An aspartate, the second of two side by side on a strand, stands out in this site on the SnoaL-like polyketide cyclase from Mycobacteriaceae, because it meets two loops of the starting nanobody at once. All structures and outcomes here are computed predictions, untested by experiment.

Target sequence: MMNKPSTPMLYEFELINEAKAQSDAELSELADKICELFTEDVVLEDTSTDDRVKGSQQLHAYVMGLFGPYSNVRIEPTEVIDSVENKVSTMLIEISGDHTGDLYGYPATGRRVKFPAVAIYRCNDDCTKVRHETLAYDTGYIIEQIKN

Starting nanobody: QVQLVESGGGPVEAGGSLRLSCAASGRIDDNYSFAWFRQAPGKEREFLSVLRRKSGRTSIADSVKGRFTMSRDPAKITVYLQMNGLKPEDTAVYYCAAPLGFGGNVEKQLRKSDDWGQGTQVTVSS

The predicted pose of the binder on its target:
């Protein structure tokens, strides 16, 4: 069975949805597994926060920061558009989680947030790993859900 | 390897002000931000503020919003924490750190980071 450009990230979402990470140690273990789905020299551009992640060590830290505010995280692709020839997958993603940790300086509220994201993944030659990701979402929309 | 040097701590009376500085030397990737934390005796390290190095965008923890502000010197790789209206509960060691980016939870990004300074003591007397 040939891997599609979407294959590594669909597996990543399964890992995230099944992990039920609660502690920092459990989240770090999940982040290790996530990093295995990316090339060692991966570049991730989070256009929403103006972050540019370079390599697996920075990716691990990025994952800790991105998911650290939440528990009971769910990630569901709502649209997947693969270009097999170009080894690229573009996805619309729905992300949800309970606000149980600090988020952009806002203390935990216990409220469940839900927001869309757009991602473009560029994979390696056999589409077993992602070498580049561009991610976009609306931080203002997230903050609106946890304020009063 | 990056080195972060905090300065500006010391004793201060309640209601007073201090300005802490953090200077970076060595190689620091422009993808990193600067952050301030503090740790009071017997307590966990507390996030205070973060500044995105490239844009100068800042975020301040609710616990100190209105009293503390973070800024930078655009001509230098130096960031500041201006602390006004100091209270005895602000007594702590204040740390500068260089987290990756501005996103989500800054403290959890630093779990495996050596990008901390040595800290500067702030002591607020009543």
């Amino acid at each position: 069975m040939m891997n599609k450009p979407s294959t590594p990230m669909l597996y990543e979402f399964e890992l995230i949805n099944e992990a039920k990470a609660q502690s920092d140690a459990e989240l770090s273990e999940l982040a290790d597994k996530i990093c295995e789905l990316f090339t060692e020299d991966v570049v991730l551009e989070d256009t929403s926060t103006d972050d540019r992640v370079k390599g697996s060590q920075q990716l691990h830290a990025y994952v800790m920061g991105l998911f650290g505010p939440y528990s009971n995280v769910r990630i569901e692709p709502t649209e997947v558009i693969d270009s097999v020839e170009n080894k690229v997958s573009t996805m619309l993603i729905e992300i949800s989680g309970d606000h149980t940790g600090d988020l952009y300086g806002y203390p935990a509220t216990g409220r469940r947030v839900k927001f869309p994201a757009v991602a473009i993944y560029r994979c390696n030659d056999d589409c077993t790993k992602v070498r580049h990701e561009t991610l976009a979402y609306d931080t203002g929309y997230i903050i609106e859900q946890i304020k009063n | 390897q990056v080195q972060l040097v905090e300065s500006g701590g010391g004793p201060v009376e309640a209601g007073g002000s201090l300005r802490l500085s953090c200077a970076a030397s060595g190689r620091i990737d422009d993808n990193y931000s600067f952050a301030w934390f503090r740790q009071a005796p017997g307590k966990e390290r507390e996030f205070l503020s973060v500044l995105r190095r490239k844009s100068g965008r800042t975020s301040i923890a609710d616990s100190v919003k209105g009293r503390f502000t973070m800024s930078r010197d655009p001509a230098k790789i130096t960031v500041y924490l201006q602390m006004n209206g100091l209270k005895p509960e602000d007594t702590a060691v204040y740390y500068c750190a260089a987290p990756l980016g501005f996103g989500g939870n800054v403290e959890k990004q630093l779990r495996k980071s050596d990008d901390w300074g040595q800290g500067t003591q702030v002591t607020v007397s009543s």

Numbering runs sequentially along each chain, not by an antibody scheme. That aspartate, target Asp51, forms a salt bridge with Arg52 in the binder's CDR2 and a hydrogen bond with the backbone of Phe102 in CDR3. CDR3 also lies along the target helix spanning Gln58 to Gly68 and reaches the loop bearing target Tyr104. Each mutant carries one binder replacement and is compared with its parent, the running best.

Mutant Lys54→Arg, in CDR2, behaves in the model as a severely compromised binder. The lysine has no steady target contact, yet with arginine the nanobody cannot be placed reliably. The contacts do not explain why.

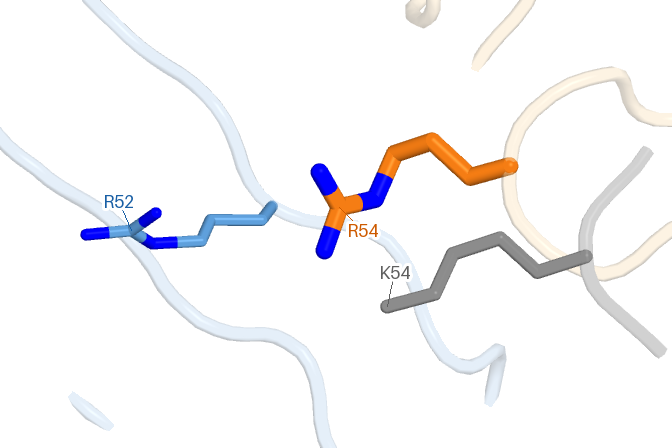
Lys54→Arg near target Arg52, with the old side chain gray, the new one orange and target residues blue. The close-ups each come from a single predicted structure, whose polar contacts are dashed; some don't hold up in repeat predictions, and the text doesn't count them.

In silico, Arg52→Lys should raise affinity for the target, and it is carried forward. Lysine keeps the salt bridge with target Asp51 but gives up a hydrogen bond to the Asp50 backbone. Binder Leu100 gains packing on target Ala61, and Phe102 on target Asp51 and Val53, while binder Asn31, Tyr32 and Ser59 each lose a contact. The smaller cation may let CDR3 settle closer while preserving the charge pair.

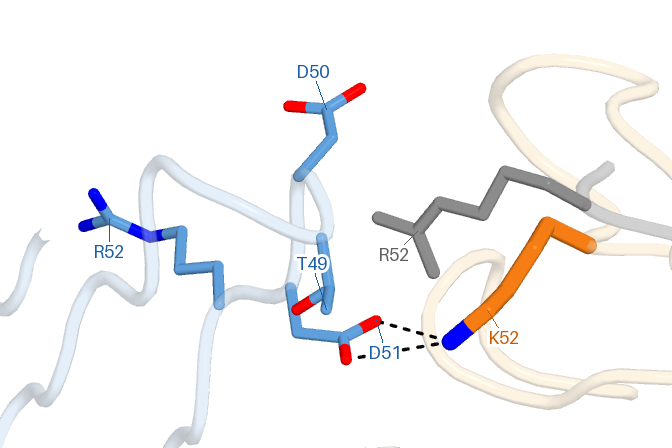
Arg52→Lys beside target Asp50 and Asp51.

Leu100→Met, in CDR3, presumably makes binding far inferior to that of the running best. Both side chains rest against target Gln58 and Ala61, but binder Lys108 loses its hydrogen bond to the target Gly68 backbone. Branched leucine may brace the loop better than flexible methionine, though so small a contact change hardly explains the drop.

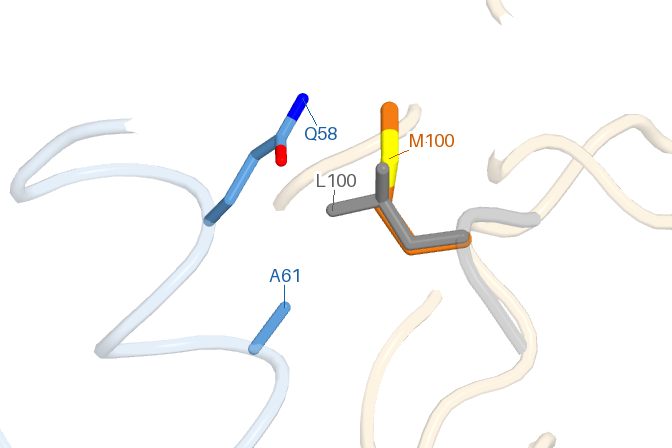
Leu100→Met beside target Gln58 and Ala61.

Mutant Asn105→Asp is predicted to be an improved binder and becomes the running best, retaining Lys52. This CDR3 residue keeps its backbone hydrogen bond with target Gly65 and its packing on Gly68 and Pro69. It now lies against target Asp102 instead of bonding to its backbone, bringing like charges together. Gains elsewhere may outweigh that repulsion: binder Lys52 engages target Asp50 and Tyr32 meets target Gln58, although the packing recently gained by Leu100 and Phe102 disappears.

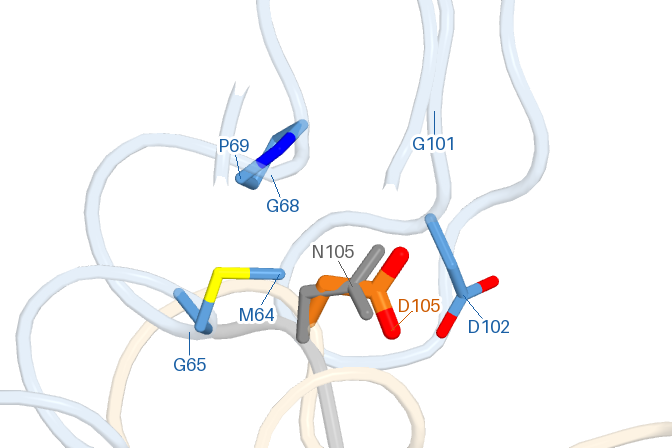
Asn105→Asp among target Gly65, Gly68, Pro69 and Asp102.

By computation, Val106→Leu should lower affinity. Neither side chain touches the target steadily, so the effect is probably indirect, through the shape of CDR3. Amid several gains and losses, binder Phe102 leaves target Thr49, and Gly103 loses its backbone hydrogen bond to target Asp51.

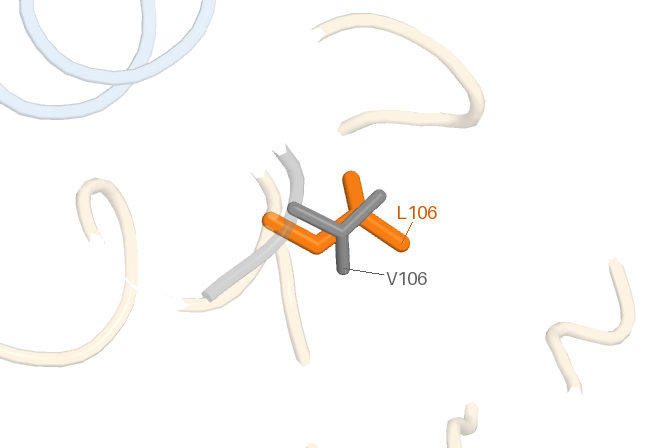
Val106→Leu in the binder.

Lys54→Arg, now made alongside Lys52 and Asp105, leaves predicted binding on par with the running best and is not kept. Arginine adds a salt bridge to target Asp50 where lysine had no steady partner, perhaps only repaying the cost of taking both charges out of water. The same replacement fares far worse in the starting design, so background matters.

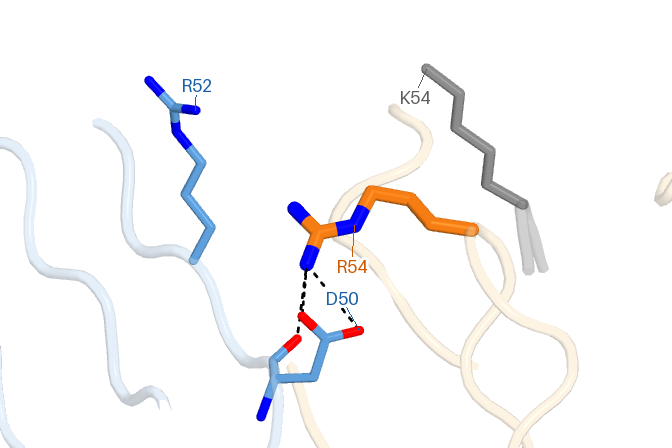
Lys54→Arg near target Asp50 and Arg52.

Mutant Lys108→Ser is modelled as a much poorer binder, with no dependable placement on the target. This CDR3 lysine lies against target Asp24, Met64 and Gly68, forming a salt bridge with Asp24 and a hydrogen bond to the Gly68 backbone. Serine presumably lacks both the reach and the charge for that job.

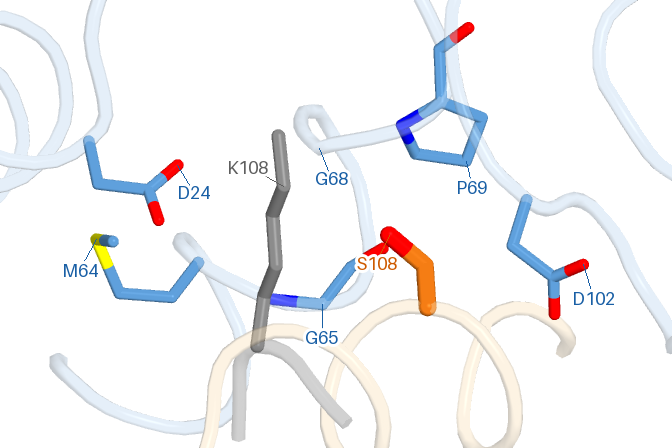
Lys108→Ser, overlaid on the earlier pose, with target Asp24, Met64 and Gly68.

Gln109→Leu is expected to lower affinity sharply. The glutamine, in CDR3, only grazes target Ala61 and Gly65, yet leucine yields no convincing complex. A polar side chain may suit this edge of the interface, but such light contacts leave the cause open.

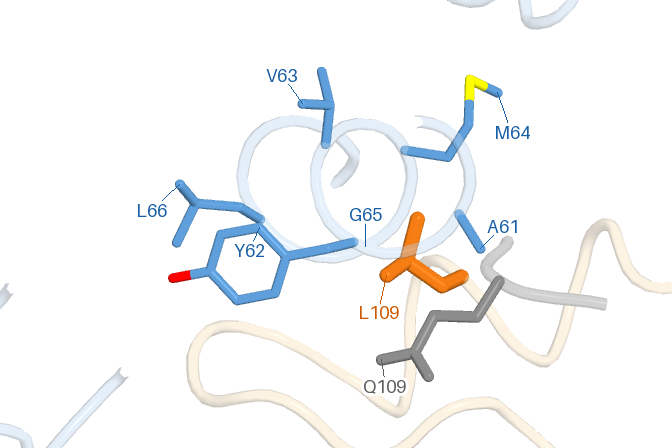
Gln109→Leu, overlaid on the earlier pose, with target Ala61 and Gly65.

Arg57→Pro, in CDR2, makes the design far inferior in predicted binding. Arginine brushes target Ser48, Thr49 and Asp50, whereas proline holds no steady contact. The nanobody shifts, gaining salt bridges elsewhere but losing packing by its Asn31, Tyr32 and Phe47. Proline restricts the backbone and removes an amide hydrogen, which may distort CDR2.

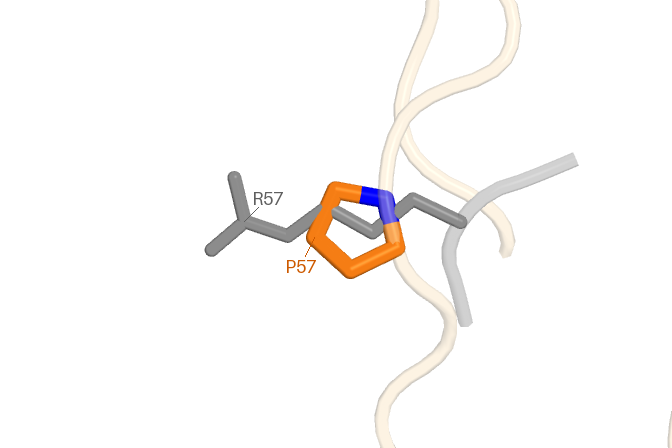
Arg57→Pro, with the old binder overlaid on the new pose.

Mutant Gly103→Tyr behaves in the model as a weaker binder. Tyrosine packs against target Thr49, Asp51 and Tyr62, but glycine's backbone hydrogen bond to Asp51 is gone, and binder Phe102 loses its contact with Thr49. The added surface apparently does not repay what the ring displaces.

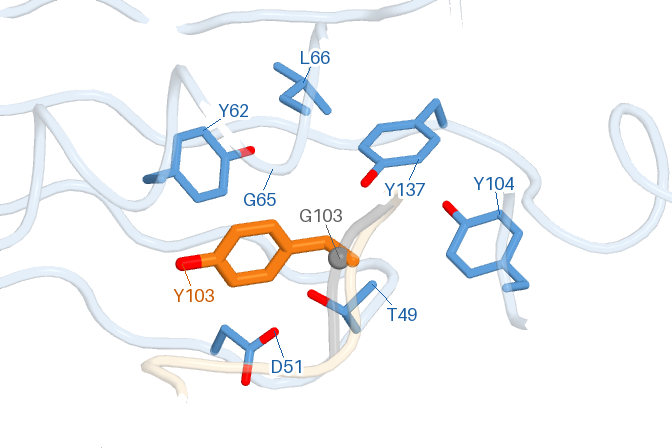
Gly103→Tyr among target Thr49, Asp51 and Tyr62.

In silico, Gly104→Ile should greatly reduce affinity. The glycine makes a backbone-to-backbone hydrogen bond with target Tyr104, and with isoleucine no reliable arrangement emerges. Such a bond needs the main chains close together, which a side chain could obstruct.

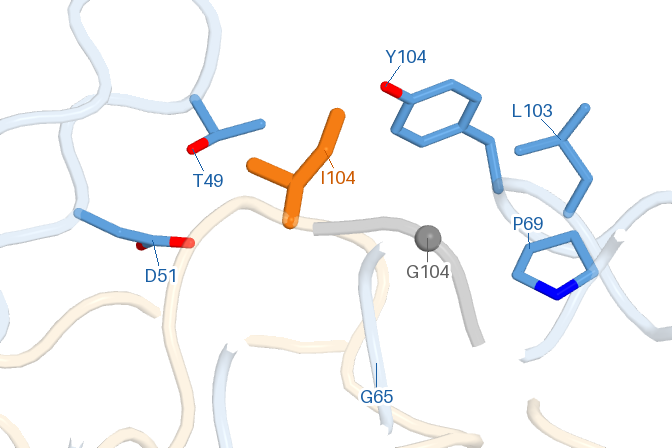
Gly104→Ile, overlaid on the earlier pose, with target Leu103 and Tyr104.

Gly104→Leu is predicted to leave binding far below the running best. The model cannot settle on a complex, so the bond to target Tyr104 is no longer assured. Leucine branches farther from the backbone than isoleucine, suggesting that the branch point is not the problem.

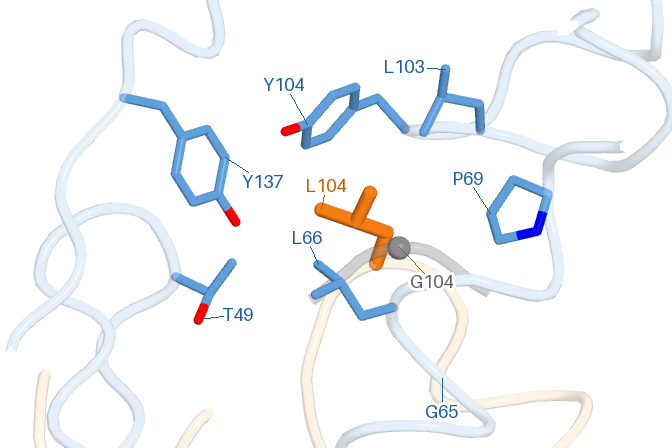
Gly104→Leu near target Leu66, Pro69 and Tyr104.

Mutant Asp105→Lys is computed to be a badly compromised binder, without a trustworthy pose. Reversing the charge beside target Asp102 looks attractive on paper. However, asparagine and aspartate both fit against target Gly65, Gly68 and Pro69, so compact shape probably matters more here than complementary charge.

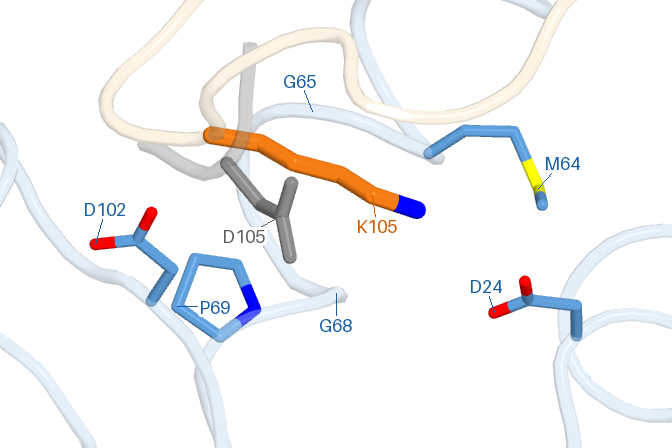
Asp105→Lys near target Gly68, Pro69 and Asp102.

Gly104→Ser should, by prediction, cut affinity steeply. Even this small side chain leaves the docking uncertain, where glycine pairs with the target Tyr104 backbone. The position may have no spare room, or may need backbone angles that only glycine adopts easily.

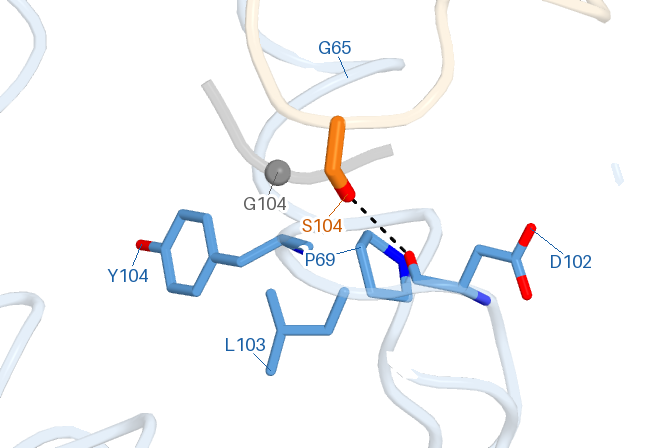
Gly104→Ser near target Gly65, Leu103 and Tyr104.

Gly101→Ala makes modelled binding far inferior to the running best. This CDR3 glycine merely skims target Asp51, yet one added methyl group leaves no well-defined complex. Its contribution is probably to loop shape rather than to direct contact.

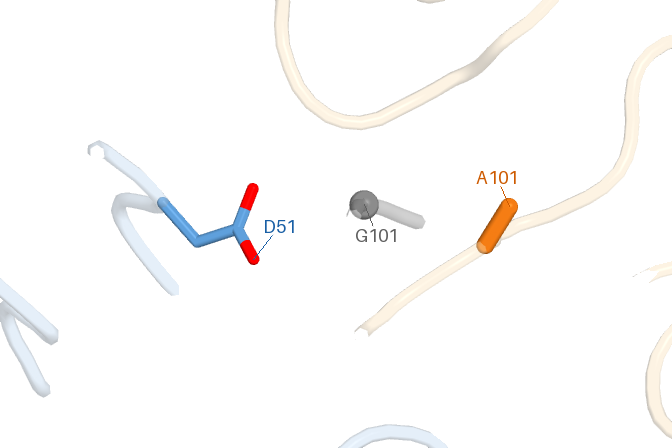
Gly101→Ala beside target Asp51.

Mutant Gly104→Glu is expected to be a far weaker binder. Glycine's backbone pairing with target Tyr104 again gives way to an unresolved pose. Hydrophobic, small polar and acidic replacements all fare alike, which points to the side chain's mere presence as the obstacle.

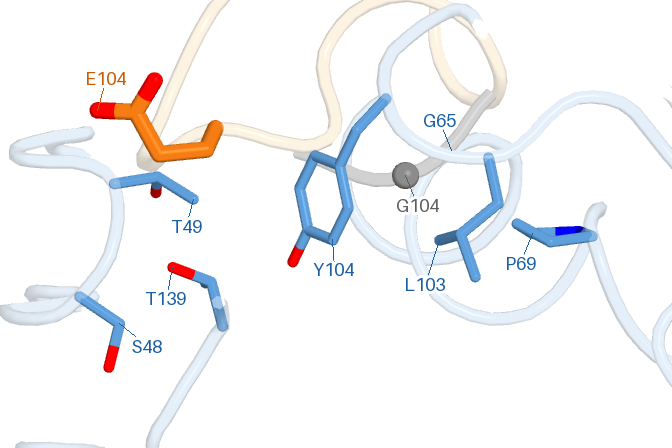
Gly104→Glu, overlaid on the earlier pose, with target Thr49, Pro69 and Tyr104.

In silico, Tyr32→Asn should lower affinity greatly. The CDR1 tyrosine rests on target Gln58, and with asparagine the nanobody finds no credible placement. A short amide probably cannot replace the ring's broad surface, either against the target or within the binder.

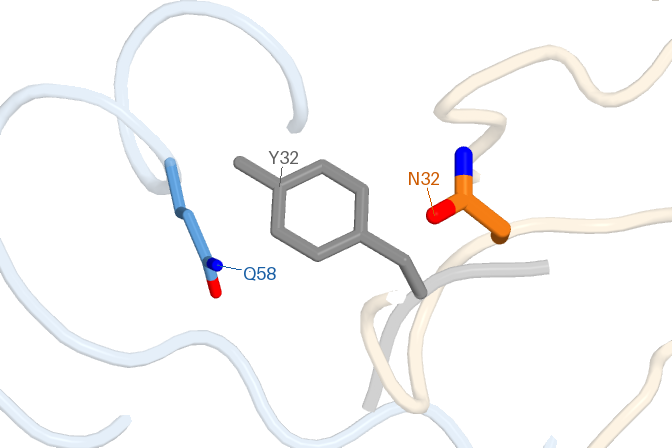
Tyr32→Asn beside target Gln58.

Gly101→Asn puts predicted binding far behind the running best. The faint contact with target Asp51 disappears and the nanobody moves. Binder Asp29 gains polar contacts with target Lys54 and Gln58, but binder Asn31, Tyr32 and Phe47 lose their packing. As with alanine, a side chain here may reshape CDR3.

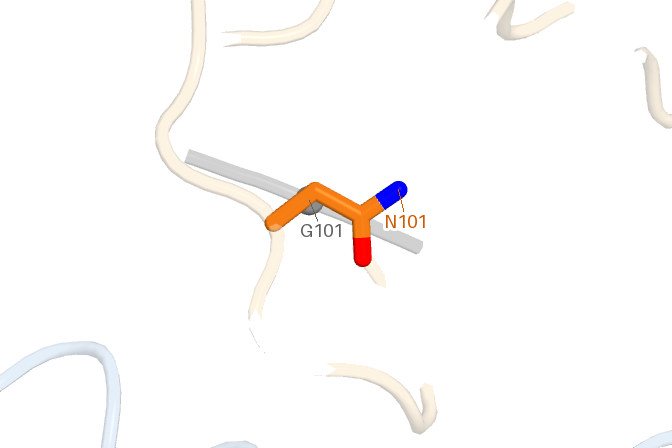
Gly101→Asn, with the old binder overlaid on the new pose.

The best design overall carries Arg52→Lys and Asn105→Asp. It is predicted to be far better than the starting nanobody, and its interface is modelled with confidence.

Final sequence: QVQLVESGGGPVEAGGSLRLSCAASGRIDDNYSFAWFRQAPGKEREFLSVLKRKSGRTSIADSVKGRFTMSRDPAKITVYLQMNGLKPEDTAVYYCAAPLGFGGDVEKQLRKSDDWGQGTQVTVSS

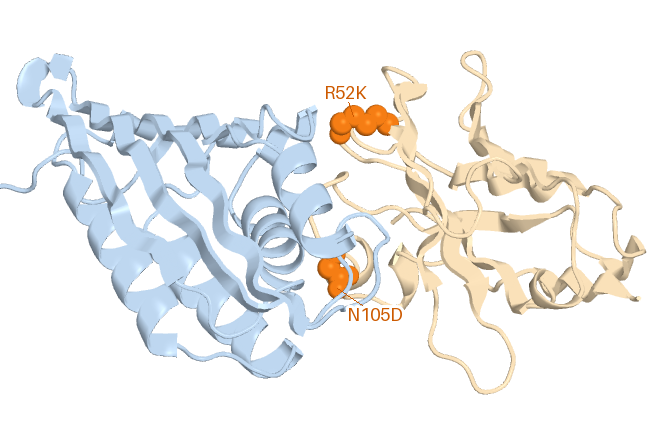
The final complex, with the target pale blue, the binder pale orange, and the Arg52→Lys and Asn105→Asp side chains as orange spheres.

For this target, the predictions favor positive side chains at two acidic spots: binder Lys52, in preference to arginine, against target Asp50 and Asp51, and binder Lys108 reaching target Asp24. They favor a compact residue at binder position 105, where aspartate does best of those tried despite nearby target Asp102. Along the helix, they favor the binder's aromatic Tyr32 on target Gln58 and its branched Leu100 on target Gln58 and Tyr62.

Much of the remaining interface is carried by the CDR3 backbone, with binder Phe102 and Gly103 bonding to target Asp51, Gly104 to target Tyr104, and Asp105 to target Gly65. The predictions favor keeping glycine at binder positions 101, 103 and 104. They argue against proline at 57, lysine at 105 and leucine at 106 or 109, and against assuming that a residue with little target contact is free to change.